# Refining a nanobody against a bacterial DUF4258 protein

The target is a bacterial protein containing a DUF4258 domain, a domain of unknown function.

Target sequence: MAAETIDMRDDVTDKYGNLVYLTDERWDHIIEGHGILNGHRAEILSTVRSGKRRRSPYHPEIFFYKKTFRHLKGRLQKIEVVVAFHWQGDKSNNFIVTAYPA

The site takes in the target's N-terminal stretch, which runs from a short helix into a strand, along with a neighbouring helix and loop. The binder is a 121-residue nanobody, numbered sequentially rather than by an antibody scheme.

Starting binder: QVQLVESGGGLVQAGGSLRLSCAASGYTVSTYVNGWFRQAPGKEREGVAAMNALGNRTLYADSVKGRFTISRDKGKNTVYLQMDSLKPEDTATYYCAARDSSIASRRFKHWGQGTQVTVSS

Predicted structure:
Amino acid sequence: MAAETIDMRDDVTDKYGNLVYLTDERWDHIIEGHGILNGHRAEILSTVRSGKRRRSPYHPEIFFYKKTFRHLKGRLQKIEVVVAFHWQGDKSNNFIVTAYPA
Amino acid sequence: QVQLVESGGGLVQAGGSLRLSCAASGYTVSTYVNGWFRQAPGKEREGVAAMNALGNRTLYADSVKGRFTISRDKGKNTVYLQMDSLKPEDTATYYCAARDSSIASRRFKHWGQGTQVTVSS
């Protein structure tokens, strides 16, 4: 039976009340560059939900979230997630751009 | 092993309603993306509805928006498709499907055997 595809997204809210989303397309792209993160989508979402946020000094729309996961091994113990904060018309449009071990 | 078993299909008059059930085993429905697909004879299989693993996002085909509702009961590990205002063109075999949300893949890998829905005019 041929496999079918439907693209979904996950929404999370950070500690400041901002809605941030991760699409399946973006998730696949992250894993192409950082295959060690495959299977760890929940940790990426957790990093946005409760990680320490800092603003990029070069791009005012870019924020970094970082969180430590002591139950993971090696470089996976620290994950950094890059989020773009944008507006699309009158609505906010905040999305995960990429993630990597940090 | 993941197993999906559909039920609730049958014959119904146009304008009627049916509720399909998909009993899941081998995984928890809240850890997978769950979807409903359908295939009519001589047509390609098409996506009908889907729900993300978190349960806070749903998608519907344009042809069923406002008439069909995907839902789940985590206590029964079951996914549902409520189908209202049924039309003859909804006649098809309906399949539930699932994929692991944590793995980079958009393909649905687990499929039920299907349940027939026939809507008479």

None of these binders was made or assayed; all structures and outcomes are computed.

## 1. Positions 54, 99 and 101

What happens with Leu54→Asn + Arg99→Phe + Ser101→Glu? The variant scores far below the starting design, with no reliable pose. Leu54 in CDR2 rested against target Asp10, while Arg99 in CDR3 bonded to the target's Ile6 backbone and paired with its Asp24. Phenylalanine can form neither bond, a plausible cost, though the three changes cannot be separated.

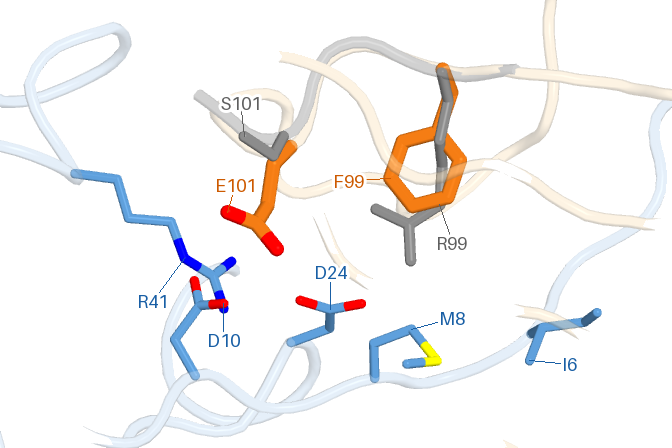
Arg99→Phe and Ser101→Glu, laid onto the earlier pose near target Ile6, Asp24 and Arg41, with old side chains gray, new ones orange and target residues blue. Here and below, any dashes link polar atoms that lie close in one sampled model; the text follows the consensus of the predictions, so the two can differ.

## 2. Position 107

Does Arg107→Lys matter in CDR3? It is predicted to be harmless but brings no gain. Arginine only grazes target Ala3, Glu4 and Thr5, and lysine grazes the last two. The charge is preserved and little contact is at stake. The starting design stays.

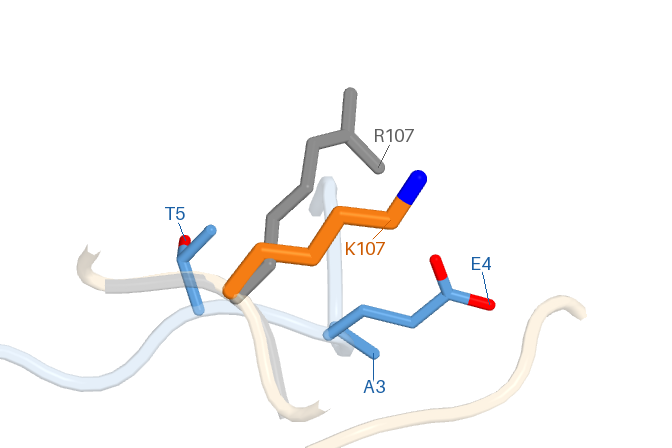
Arg107→Lys beside target Ala3, Glu4 and Thr5.

## 3. Position 54

How does Leu54→Lys fare on its own? It is expected to reduce affinity. Leucine lay against target Asp10, so a positive charge looks attractive, yet the variant has no dependable pose. Perhaps compact packing is worth more here than a flexible side chain's possible salt bridge.

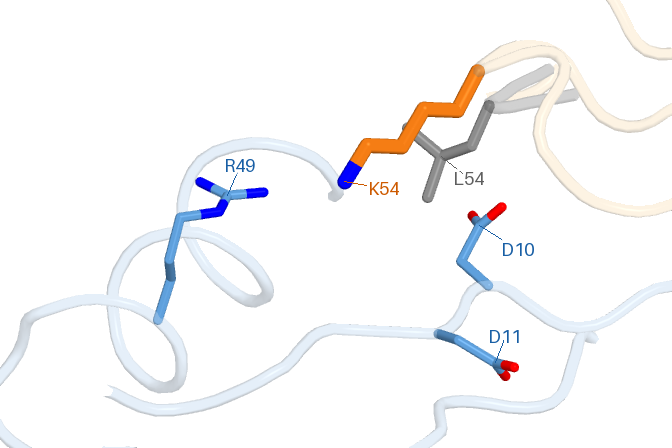
Leu54→Lys near target Asp10, Asp11 and Arg49.

## 4. Positions 101 and 103

What about Ser101→Trp + Ile103→Glu in CDR3? The modelled interface deteriorates, and the placement becomes uncertain. Both original residues brushed target Trp27, with Ser101 also near its Arg41 and Ile103 near its Asn38 and Gly39. Added bulk or charge could be responsible, but such light contacts do not settle it.

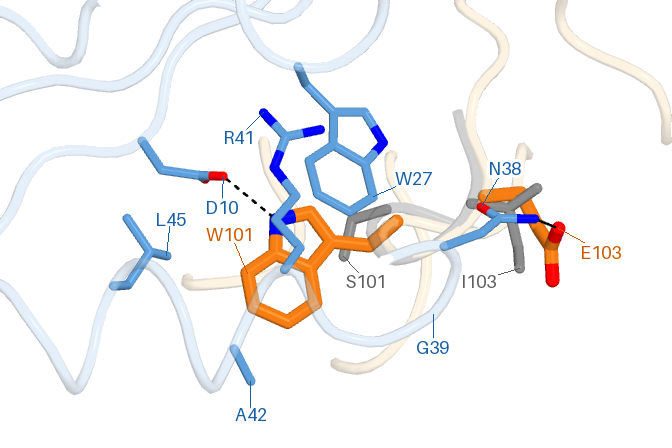
Ser101→Trp and Ile103→Glu around target Trp27, Asn38, Gly39 and Arg41.

## 5. Positions 57 and 107

What follows from Arg57→Gln + Arg107→Thr? The variant scores level with the starting design, which is kept. Arg57 in CDR2 formed a salt bridge with target Asp11 but sat near the like charge of target Arg9. Glutamine instead lies against the target's Met8 and bonds to its Arg9 backbone, and binder Val33 and Ala50 also settle against Met8. Thr107 hardly reaches the target. Gains and losses appear to cancel.

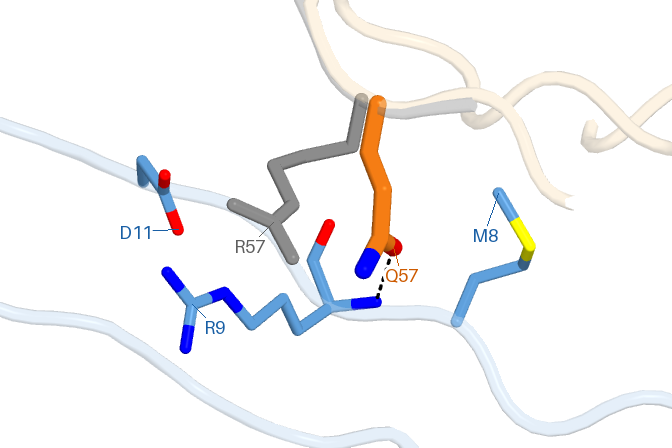
Arg57→Gln beside target Met8, Arg9 and Asp11.

## 6. Positions 102, 105 and 108

How does CDR3 respond to Ser102→Val + Ser105→Lys + Phe108→Val? The combination is expected to hurt, and no clear pose emerges. Ser102 and Phe108 made backbone hydrogen bonds with target Gly39 and Glu4, respectively, while Ser105 skimmed target Asp28. Branched valines might disturb that backbone geometry, and Val108 offers less surface than the ring that covered target Ile6.

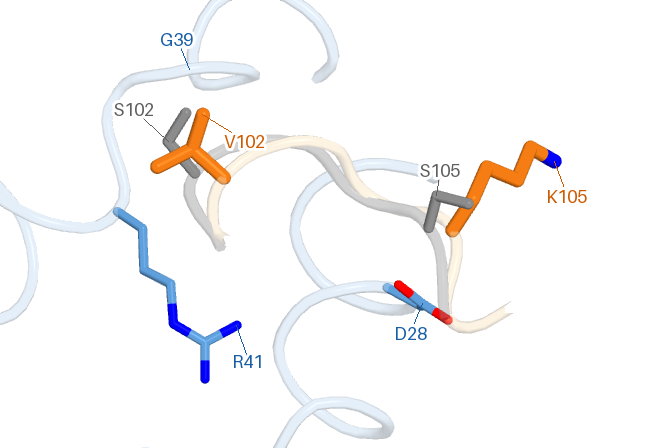
Ser102→Val and Ser105→Lys near target Asp28, Gly39 and Arg41.

## 7. Positions 33 and 101

What do Val33→Ala + Ser101→Val do? Together they are predicted to be harmful, leaving the binder without a settled position. Val33 in CDR1 only just reached target Met8, and Ser101 was equally peripheral, so the contacts do not explain the result.

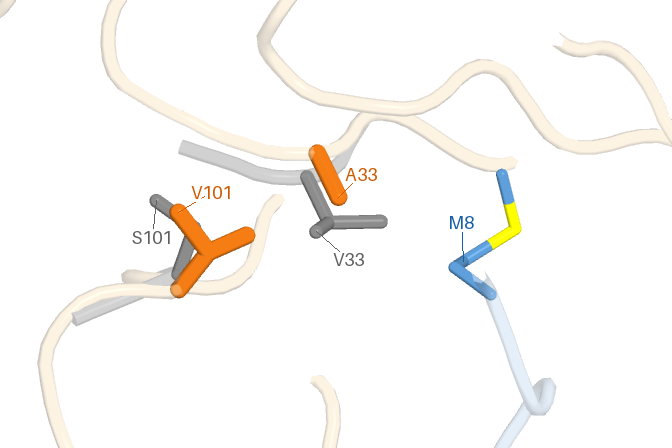
Val33→Ala and Ser101→Val, with target Met8.

## 8. Position 52

What is the effect of Asn52→Tyr in CDR2? It is expected to reduce affinity sharply. Asparagine nestled against target Met8 and hydrogen-bonded to the target's Arg9 backbone and Asp10. With tyrosine, no credible pose remains. The large ring probably cannot fit where a short amide meets the strand so closely.

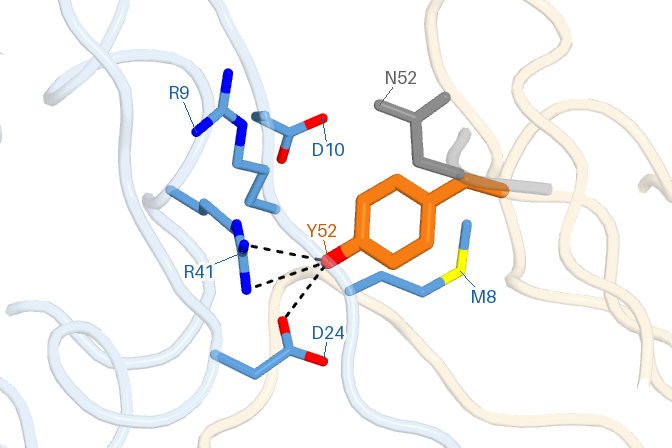
Asn52→Tyr near target Met8, Arg9 and Asp10.

## 9. Position 105

Where does Ser105→Gly take the design? The modelled interface improves, and this becomes the best design so far. Serine scarcely met target Asp28, whereas glycine hydrogen-bonds to it through the backbone, although binder Ala104 loses its packing on target Trp27. Glycine allows backbone angles that other residues resist, which may let CDR3 turn toward the acid.

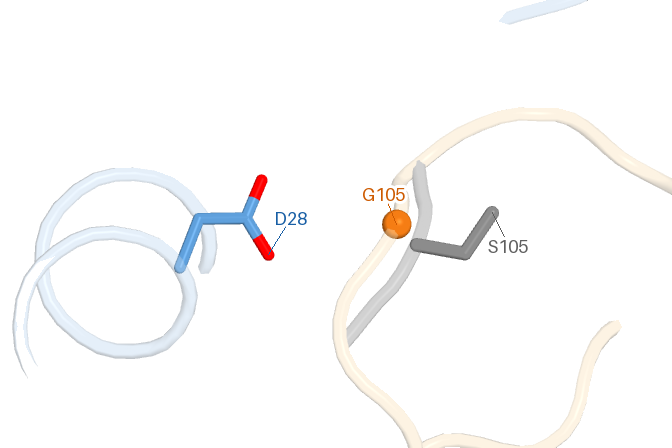
Ser105→Gly beside target Asp28.

## 10. Positions 50, 54 and 101

With Gly105 in place, what comes of Ala50→Trp + Leu54→Tyr + Ser101→Lys? The variant scores far below the best design so far. Trp50 in CDR2 reaches target Met8 as well as Ile6, but Tyr54 only grazes target Asp10, and Lys101 stays peripheral.

Binder Leu59 gains contact with Ile6, and binder Arg45 pairs with target Glu4. However, binder Phe37, Ala104 and Arg106 lose contacts with target Ile6, Asp28 and Asp7, respectively. The extra bulk may shift the whole fit.

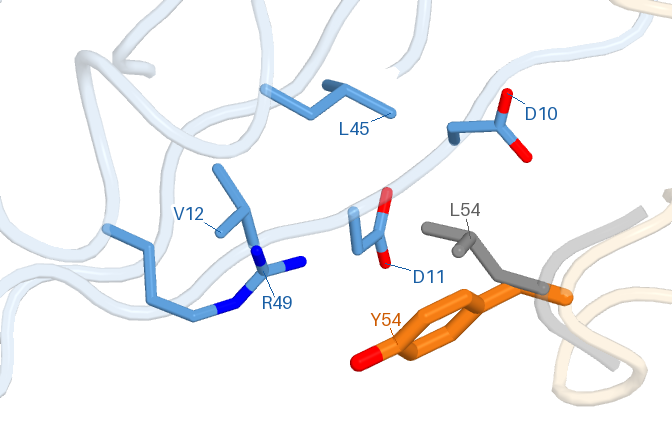
Leu54→Tyr near target Asp10, Asp11 and Arg49.

## 11. Positions 57 and 103

How do Arg57→Gly + Ile103→Tyr compare? The pair is expected to enhance affinity and is carried forward. Glycine gives up the salt bridge to target Asp11 but removes the like charge beside target Arg9. Tyrosine extends the packing at 103 from target Asn38 to Gly39, whose exposed backbone could suit a flat ring. Binder Ala50 also gains contact with target Met8. Either change might account for the gain.

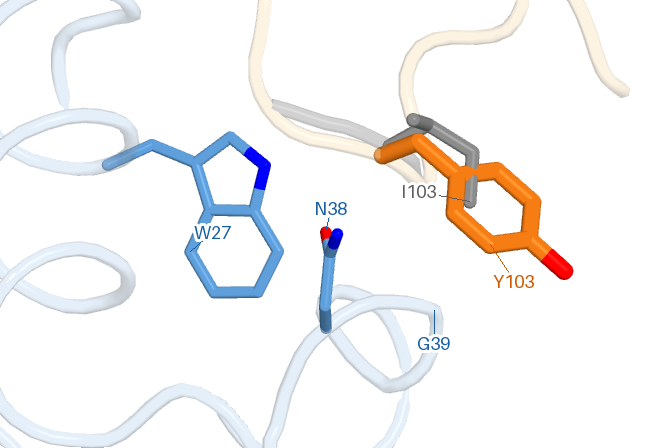
Ile103→Tyr beside target Trp27, Asn38 and Gly39.

## 12. Positions 57 and 107

On this new background, what do Gly57→Gln + Arg107→Thr offer? The predicted effect is neutral, so neither is adopted here. Glycine hardly reached target Met8, while glutamine packs against the target's Met8 and Arg9 and bonds to the latter's backbone. Threonine, however, forfeits a salt bridge that Arg107 now makes with target Glu4. One effect may offset the other.

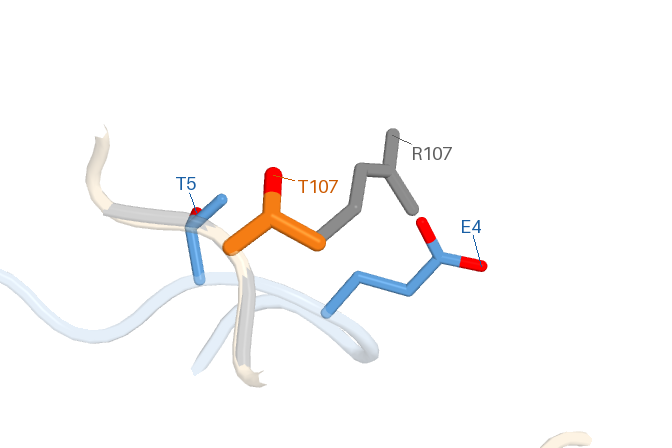
Arg107→Thr beside target Glu4 and Thr5.

## 13. Positions 57, 107 and 108

And Gly57→Gln + Arg107→Thr + Phe108→Trp? This variant scores above the best design so far, and all three changes are kept. Gln57 again meets the target's Met8 and Arg9 backbone, while Thr107 has no lasting contact. Because those two were neutral together, the comparison points to Trp108, at least in their company.

Phenylalanine covered target Thr5 and Ile6 and made a backbone bond with target Glu4. Tryptophan covers target Ala3 and Ile6 and bonds to the Ala3 backbone, as its ring NH allows. The backbones of binder Gly47, Ser101 and Ser102 gain bonds to target Met1, Arg41 and Trp27, respectively, while a few contacts lapse, including binder Ala50 with Ile6.

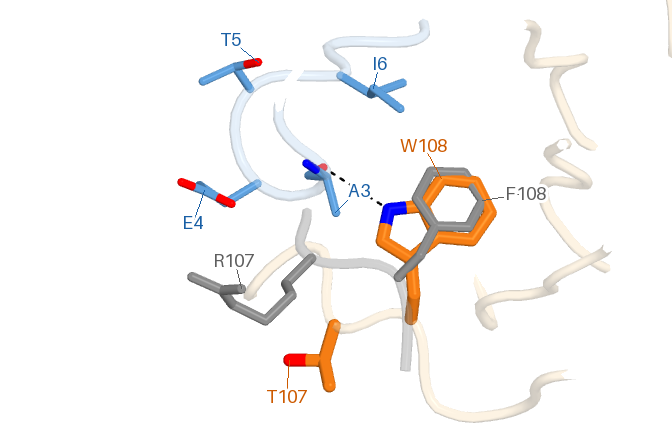
Phe108→Trp and Arg107→Thr along target Ala3, Glu4, Thr5 and Ile6.

## 14. Positions 54, 103 and 104

What results from Leu54→Ile + Tyr103→Asn + Ala104→Arg? The modelled interface deteriorates badly, with no trustworthy pose. Leu54 lay against target Asp10, and Tyr103 covered target Asn38 and Gly39. Ala104 tucked against target Asp28 and Ile31, its backbone bonded to Asn38. Crowding by arginine and loss of the ring are both plausible causes.

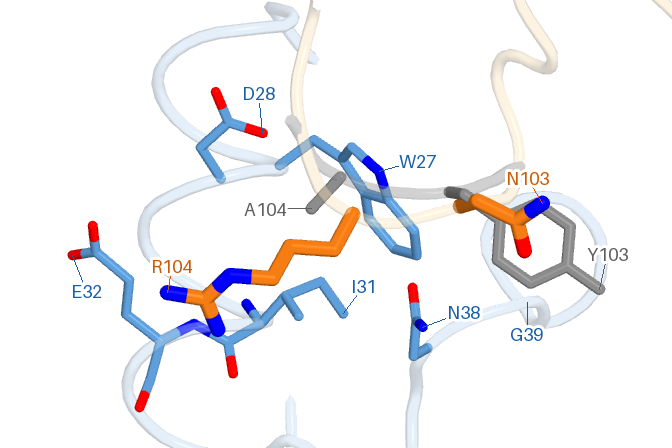
Ala104→Arg and Tyr103→Asn near target Asp28, Ile31, Asn38 and Gly39.

## 15. Positions 52 and 104

How does the design take Asn52→Tyr + Ala104→Val? They are predicted to be very harmful, and the pose is unresolved. Tyrosine again removes the amide that bonded to the target's Arg9 backbone. It was damaging alone, so this variant says little about valine against target Asp28 and Ile31.

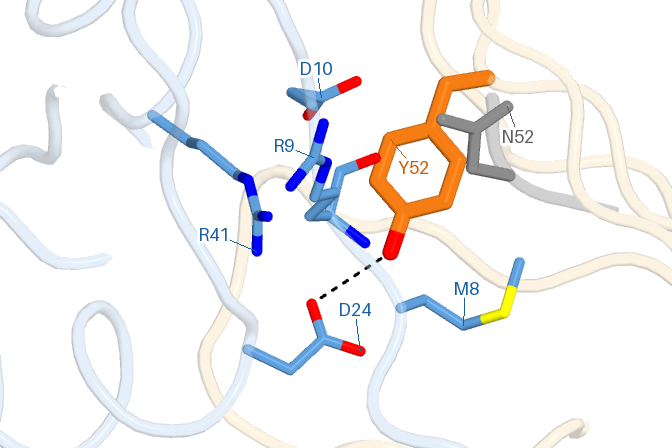
Asn52→Tyr near target Met8, Arg9 and Asp10.

## 16. Positions 57 and 101

What should we expect from Gln57→Arg + Ser101→Asp? The pair is expected to hurt greatly, and no firm placement is found. Gln57 had bonded to the backbone of target Arg9, and Ser101's backbone to target Arg41. Arginine restores a like charge near Arg9, but earlier designs accommodated it, so the aspartate may matter as much or more.

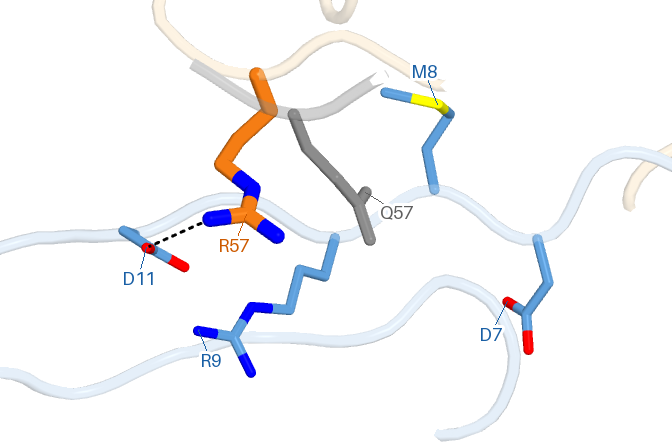
Gln57→Arg near target Asp7, Met8, Arg9 and Asp11.

## 17. Positions 57, 104 and 105

What about Gln57→Arg + Ala104→Ser + Gly105→Arg? The variant scores far below the best design so far and lacks a convincing pose. Besides replacing the glutamine on the target's strand, it puts a polar group where Ala104 met target Ile31 and removes the glycine bonded to target Asp28. Lost backbone freedom could contribute, but no single change can be blamed.

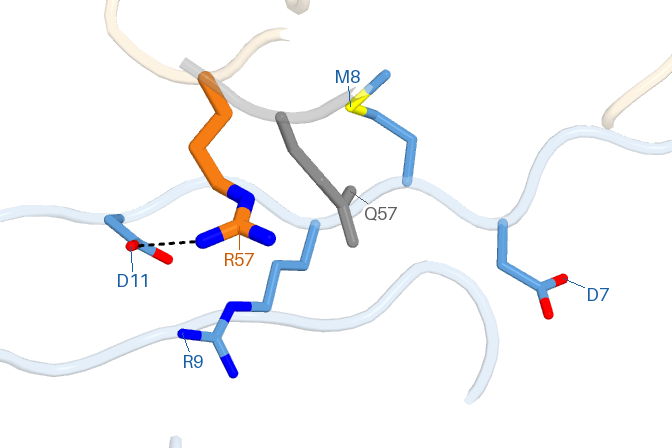
Gln57→Arg beside target Met8, Arg9 and Asp11.

## The resulting design

The overall best is variant 13, carrying Arg57→Gln + Ile103→Tyr + Ser105→Gly + Arg107→Thr + Phe108→Trp. It scores far above the starting design, and its interface is predicted with confidence.

Final binder: QVQLVESGGGLVQAGGSLRLSCAASGYTVSTYVNGWFRQAPGKEREGVAAMNALGNQTLYADSVKGRFTISRDKGKNTVYLQMDSLKPEDTATYYCAARDSSYAGRTWKHWGQGTQVTVSS

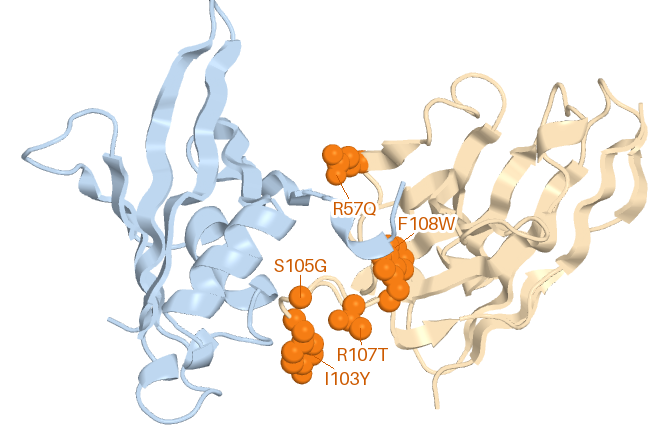
The final complex, with the target pale blue, the binder pale orange and side chains that differ from the start as orange spheres.

## What this target wants

Along the target's N-terminal stretch, the predictions favor nonpolar packing combined with hydrogen bonds to its backbone. Binder Trp108 and Phe37 cover target Ala3 and Ile6, while binder Val33, Ala50 and Leu59 surround target Met8. Neutral amides at binder positions 52 and 57 meet the target's Arg9 backbone, and Leu54 rests on its Asp10.

At the neighbouring helix and loop, the predictions favor small CDR3 residues whose backbones can approach closely: Ser101, Ser102, Ala104 and especially Gly105. Binder Tyr103 lies over target Asn38 and Gly39. Positive charge appears useful at binder Arg99, paired with target Asp24, and Arg106, paired with target Asp7 and Asp28. Position 107 accepts arginine, lysine or threonine.

The clearest things to avoid are tyrosine at 52 and lysine at 54, each predicted to be harmful alone. Replacing Ser101 or Ala104 also always accompanied a poorer prediction, though only in combination with other changes. A nearby acid on the target is not, by itself, a reason to add a positive charge.